Side-chain changes in a minibinder against UPF0102 protein A2Z11_01540

A tyrosine on a helix sits in the middle of the binding site on UPF0102 protein A2Z11_01540, from the Microgenomates group. A valine, an alanine and an isoleucine follow it along the helix, and loops rich in polar and charged residues lie to either side. The binder is a helical miniprotein of 64 residues. All structures and binding outcomes described here come from computation rather than measurement.

Target sequence: MVDKQKTGKKGEDLAVLLLRKEGYKILDRNFHSRFGEIDIVAIDGDTLVFVEVKTRWSKEYGRPEESISPRKIRSITKVGQYYVAIREGLPQSERIDLVAIEIDENGKVARKELIKNISGW

Starting binder sequence: RPVDRDNMTEAEMKALFEQMRKKFLESRGDARARAAAEAAAEVFRAHPKGREFEYGLLDLLASQ

Backbone model:
């Protein structure tokens, strides 16, 4: 049985690598507040980006979910508002991105997707 | 470093309040600064000693 904590950490580490390859600057990981948490906080150019990471172990066929529920978007938005309250020097523009990672039965990355601006507002 | 401000000291609450006031005034109360101040006010409301800081932010929000 795959350890859920170990799986989540692997996916998050892979997401950080992907984001850096795409030119993002990582500001924080696992930012917690009373409003919830954000997996990764980053900067992409002049935009502050709150990143959700979804990881799946592929058993045969399928893709990680490539959307974020409205409830989760509201949570990320609120946590992000608090993040802006407590940090200085942040870009004015903001968005929410998704990193979807699929890991095959051999522990190899079968797929990784960066989906920008998935909130649609 | 992850930051969790739910267990703030009075000095930390004062610092957050002053930071929010600065951001709010510099932005002339734009939507982003208002949302951030509202989130901070909720944190202050939840804190046992945060009432005066909460009211300070509510007064700031009402001034613009």
């Amino acid at each position: 049985m795959v350890d859920k904590q170990k799986t989540g950490k692997k996916g998050e580490d892979l997401a950080v690598l992907l984001l850096r390859k795409e030119g993002y600057k990582i500001l924080d990981r696992n930012f917690h507040s009373r409003f919830g948490e954000i997996d990764i906080v980053a900067i992409d150019g002049d935009t502050l980006v709150f990143v959700e990471v979804k990881t799946r172990w592929s058993k045969e066929y399928g893709r990680p979910e490539e959307s974020i529920s409205p409830r989760k978007i509201r949570s990320i938005t609120k946590v992000g508002q608090y993040y802006v309250a407590i940090r200085e020097g942040l870009p004015q523009s903001e968005r929410i991105d998704l990193v979807a990672i699929e890991i095959d039965e051999n522990g190899k990355v079968a797929r990784k997707e960066l989906i920008k601006n998935i909130s649609g507002w | 470093r992850p930051v969790d401000r739910d267990n703030m000291t009075e000095a930390e609450m004062k610092a957050l309040f002053e930071q929010m006031r600065k951001k709010f005034l510099e932005s002339r109360g734009d939507a982003r600064a208002r949302a951030a101040a509202e989130a901070a006010a909720e944190v202050f409301r939840a804190h046992p000693k945060g009432r005066e800081f909460e009211y300070g932010l509510l007064d700031l929000l009402a001034s613009q």

In the starting design, the binder's second helix lies across the target helix that carries K78, Q81, Y82, V84, A85 and I86, and reaches a target loop containing R34 and F35. The binder's first helix meets the end of that target helix. Each mutant is made from the best design so far and compared with it.

The first mutation is R32->S, in the binder's second helix. The arginine rests against target V84, Q92 and E94, hydrogen-bonds to Q92 and the backbone of P91, and forms a salt bridge with E94. The change is predicted to destabilize the complex. The mutant cannot be placed reliably on the target, but serine is uncharged and probably too short to reach these partners. R32 stays.

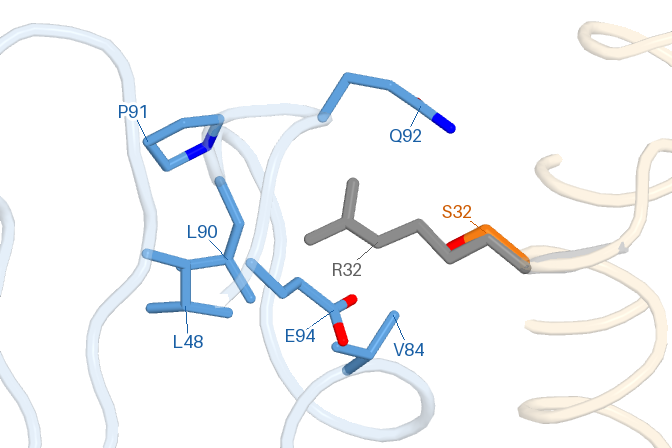
R32->S is overlaid on the earlier design's pose near target V84, P91, Q92 and E94, with the old side chain in gray, the new one in orange and target residues in blue. These views use one predicted model apiece and draw its polar contacts as dashes; a bond that most other predictions lack is treated as absent in the text.

Y55->Q alters the binder's third helix, where the tyrosine has no consistent contact with the target. This mutation is predicted to stabilize the complex, and it is carried forward. Glutamine makes no regular contact either, so the interface does not explain the gain.

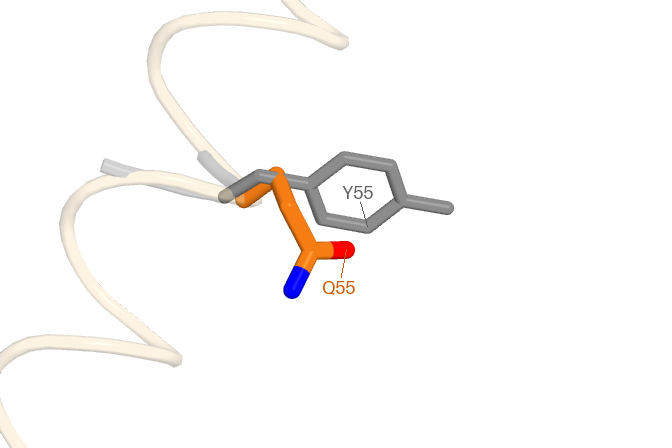
Y55->Q is shown with no target residue near enough to draw.

In the binder's opening loop, V3->S replaces a valine that also lacks a steady partner on the target. The prediction is a more stable complex, and S3 joins Q55 in the best design so far. Serine gains no lasting contact, and binder L16 loses one with target A85. A polar residue may simply suit an exposed loop better, though the contacts give no clear reason.

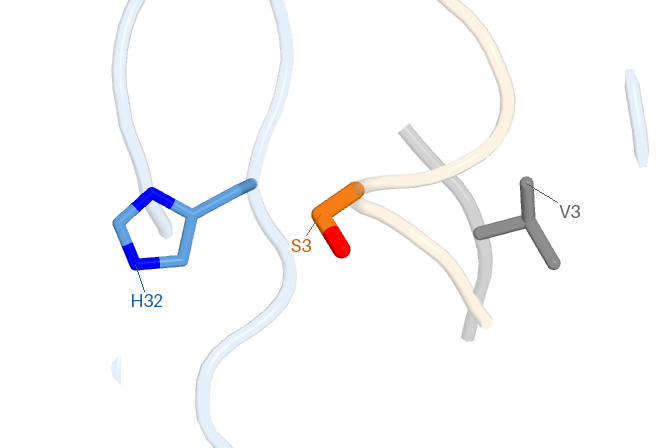
V3->S is shown near target H32, with the old binder overlaid on the new pose.

K23->R exchanges one positive residue for another in the binder's first helix. The lysine hydrogen-bonds to the backbone of target V84, A85 and R87, where the target helix ends. Arginine is predicted to destabilize the complex greatly, and no dependable pose emerges. The end of a helix exposes backbone carbonyl oxygens, and lysine's compact ammonium group may fit among them in a way that arginine's broad, flat tip cannot.

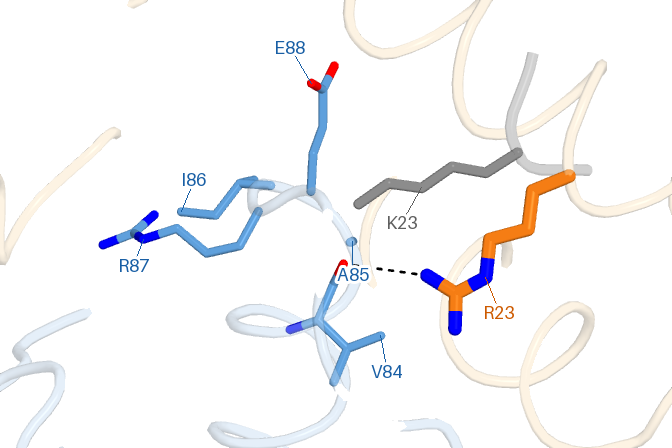
K23->R is shown beside target V84, A85, I86, R87 and E88.

D30->F puts an aromatic ring in the loop between the binder's first two helices, where the aspartate only grazes target Q92. A large destabilization of the complex is predicted, with the binder's placement left uncertain. So faint a contact hardly explains the loss, which suggests that the aspartate matters to the binder's own shape.

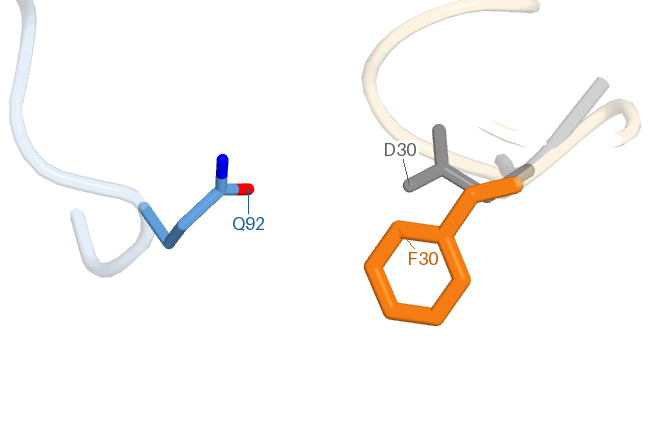
D30->F is shown next to target Q92.

A39->L enlarges a residue of the binder's second helix that, in the best design so far, nestles against target F35, Q81 and Y82. It is predicted to destabilize the complex severely. There is no trustworthy pose to inspect, but a likely cause is crowding: alanine lets the helices approach closely, and leucine may hold them apart.

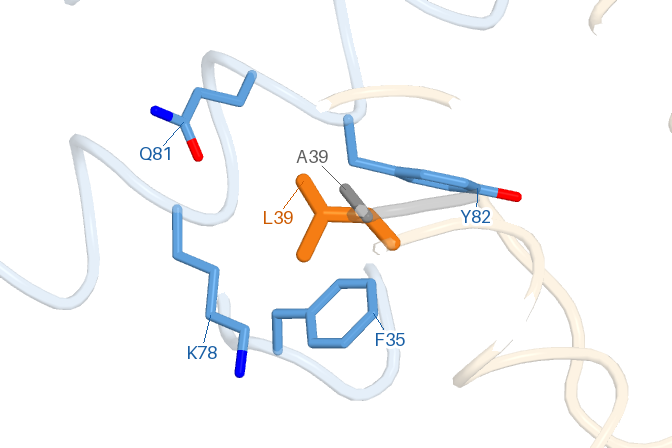
A39->L is shown among target F35, K78, Q81 and Y82.

Back in the binder's opening loop, R5->F replaces an arginine that lies against target Y82 and I86. The mutation is predicted to destabilize the complex. Phenylalanine only brushes Y82, and binder K23 loses its hydrogen bond to the backbone of target A85. Although a ring might seem suited to this hydrophobic surface, it apparently follows the surface less well than arginine's long, flexible chain.

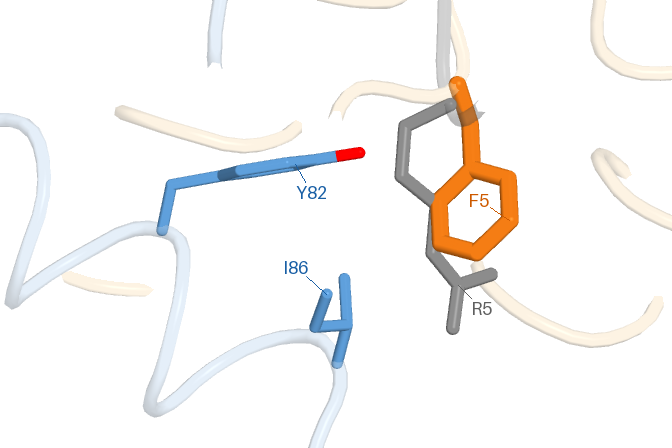
R5->F is shown with target Y82 and I86.

D30->S tries a small polar residue in place of the binder aspartate that skims target Q92. The complex is predicted to be strongly destabilized. Serine has no persistent target contact, and although binder S3 now touches target H32 and hydrogen-bonds to its backbone, that does not compensate. Bulk alone therefore cannot explain the results at position 30. The aspartate's negative charge may help organize the loop and the start of the second helix.

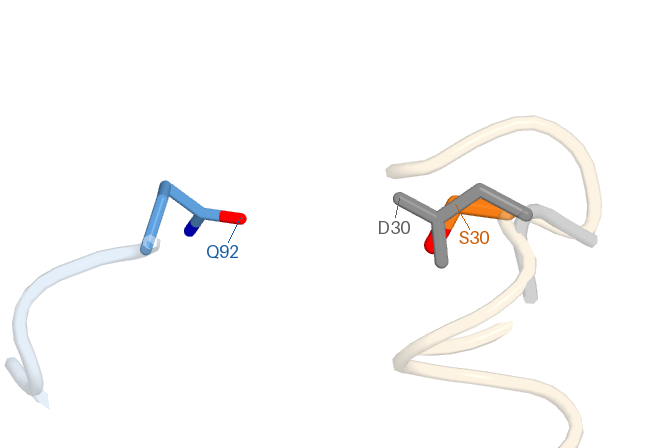
D30->S is shown next to target Q92.

With A39->V, a branched side chain replaces the binder methyl group facing target F35, Q81 and Y82. Valine is predicted to destabilize the complex, though less than leucine. It keeps those neighbours and adds target K78. Elsewhere, binder D4 meets target Y82 and binder D6 forms a salt bridge with target R34, while binder L16 leaves target I86. The extra bulk probably shifts the binder, and valine is also less at home in a helix than alanine. Added contacts need not mean a better fit.

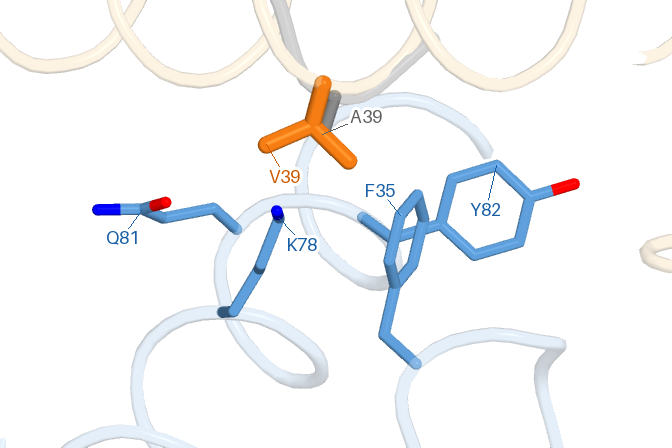
A39->V is shown among target F35, K78, Q81 and Y82.

R32->T revisits the binder arginine that spans target V84, P91, Q92 and E94. The predicted effect is a sharp destabilization of the complex, without a reliable bound arrangement. Like serine, threonine offers a hydroxyl close to the backbone, and it presumably lacks both the reach and the charge that this part of the target calls for.

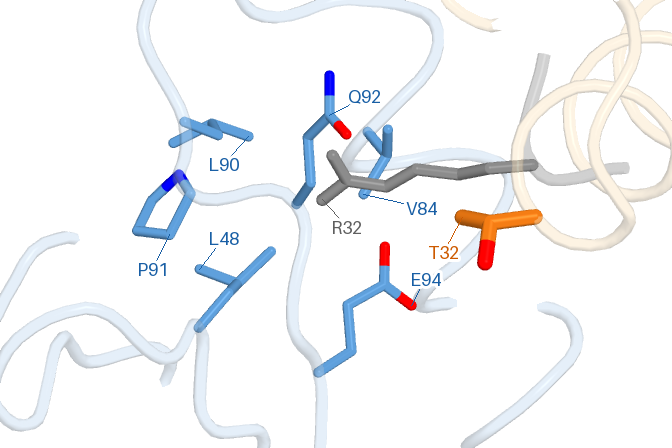
R32->T is shown near target V84, P91, Q92 and E94.

K23->M substitutes a neutral chain of similar length for the binder lysine that bonds to the backbone of target V84, A85 and R87. This is predicted to destabilize the complex heavily, and the mutant finds no convincing position. Methionine's side chain cannot donate those hydrogen bonds, so length alone appears insufficient.

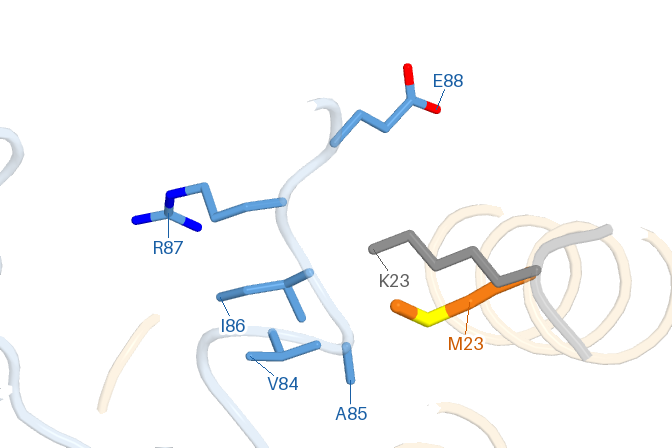
K23->M is shown beside target V84, A85, I86, R87 and E88.

R5->L offers an aliphatic residue where the binder arginine leans on target Y82 and I86. Leucine is predicted to destabilize the complex. It touches target R34 and Y82 but not I86, while binder S3 picks up target F31. Both replacements at position 5 give up the I86 contact and the positive charge, and either loss could contribute.

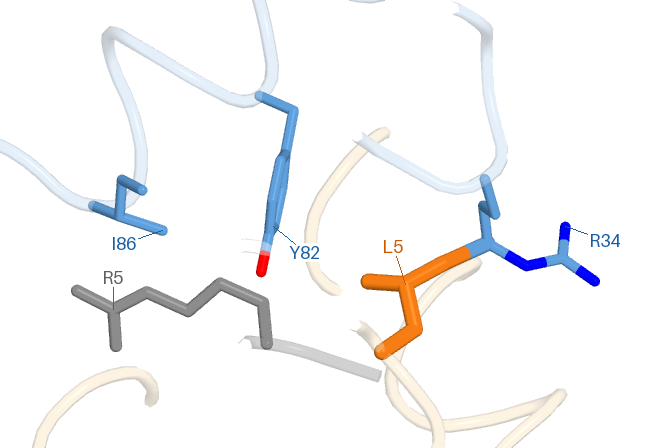
R5->L is shown with target R34, Y82 and I86.

D30->L places a medium-sized hydrophobic residue at the binder loop position that lightly touches target Q92. The mutation is predicted to destabilize the complex greatly, leaving the pose unresolved. Aromatic, small polar and aliphatic replacements all fare badly here. Their common feature is the missing carboxylate, which supports a structural role for it without proving one.

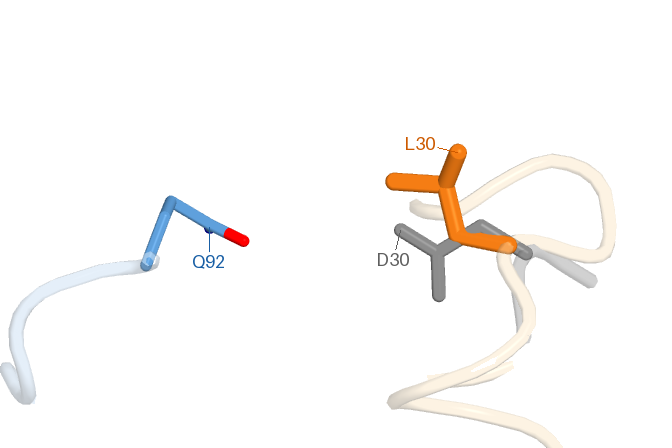
D30->L is shown next to target Q92.

K23->V shortens the binder side chain that reaches the backbone of target V84, A85 and R87. A large destabilization is predicted, and the mutant's position on the target is unclear. Valine has neither the length nor a hydrogen-bond donor in its side chain. Together with arginine and methionine, it suggests that the site needs lysine's particular combination of reach, charge and tip shape.

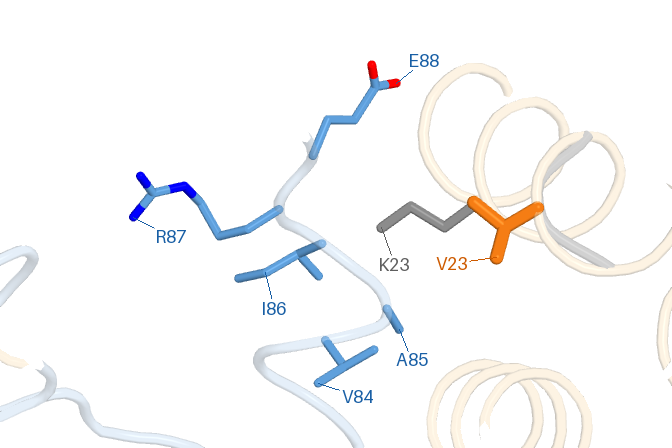
K23->V is overlaid on the earlier design's pose beside target V84, A85, I86, R87 and E88.

A40->L enlarges an alanine in the binder's second helix that makes only glancing contact with target Y82 and A85. It is predicted to stabilize the complex greatly, and the mutant becomes the best design so far. Leucine sits firmly against both residues, probably filling a gap and burying hydrophobic surface. The same substitution has the opposite effect at position 39. Consecutive helix residues point about 100 degrees apart, and A39 is already snug whereas A40 seems to have room to spare.

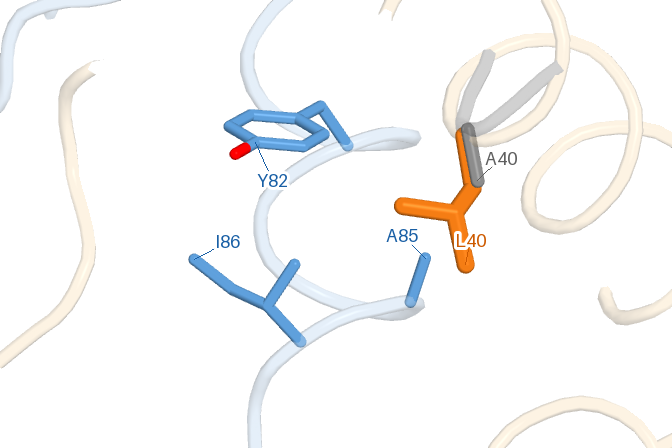
A40->L is shown with target Y82, A85 and I86.

R1->M changes the binder's first residue, which forms a salt bridge with target D28 but also lies near the like charge of target R87. The predicted stability of the complex is essentially unchanged, so R1 is kept. Methionine rests against R87, and the loss of an attraction may roughly cancel the relief of a repulsion.

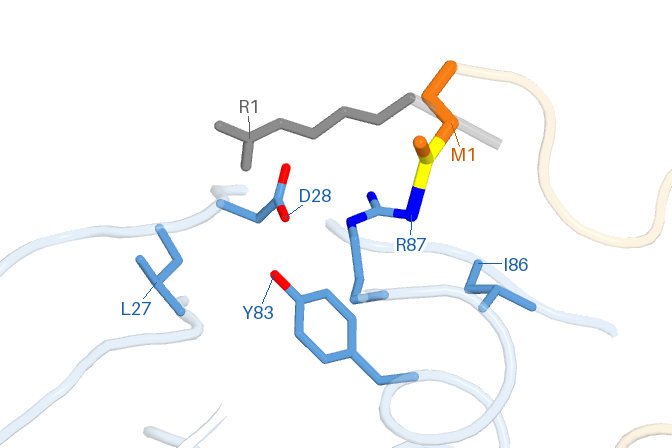
R1->M is shown near target L27, D28, Y83, I86 and R87.

The best design overall carries V3->S, A40->L and Y55->Q. Together they are predicted to stabilize the complex greatly relative to the start, and the interface is modelled with confidence.

Final binder sequence: RPSDRDNMTEAEMKALFEQMRKKFLESRGDARARAAAEALAEVFRAHPKGREFEQGLLDLLASQ

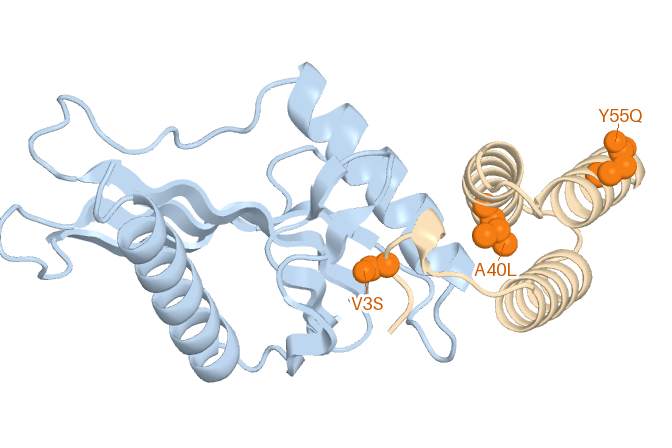
The whole final complex is shown with the target in pale blue, the binder in pale orange and the side chains that differ from the start as orange spheres.

Against this target, the predictions favor a binder helix fitted closely around target Y82. That means a small alanine at binder position 39, facing target F35, Q81 and Y82, and a larger hydrophobic leucine at position 40, covering target Y82 and A85. They also favor specific polar anchors: binder K23 for the exposed backbone at the end of the target helix, and binder R32 for target P91, Q92 and E94. Binder L16, M20, A36 and V43 add packing in the model, and binder E42 pairs with target K78, although no mutant tests these positions.

Around this core, the predictions favor keeping binder D30 despite its faint target contact. They also prefer binder R5 to the hydrophobic residues tried, though in the final model it no longer lies against target Y82 and I86 and sits near the like charge of target R34. Polar residues at binder positions 3 and 55 are favored for reasons the contacts do not reveal. The changes to avoid, by these predictions, are adding bulk at 39, shortening R32, removing the carboxylate at 30, and replacing K23, even with another positive residue.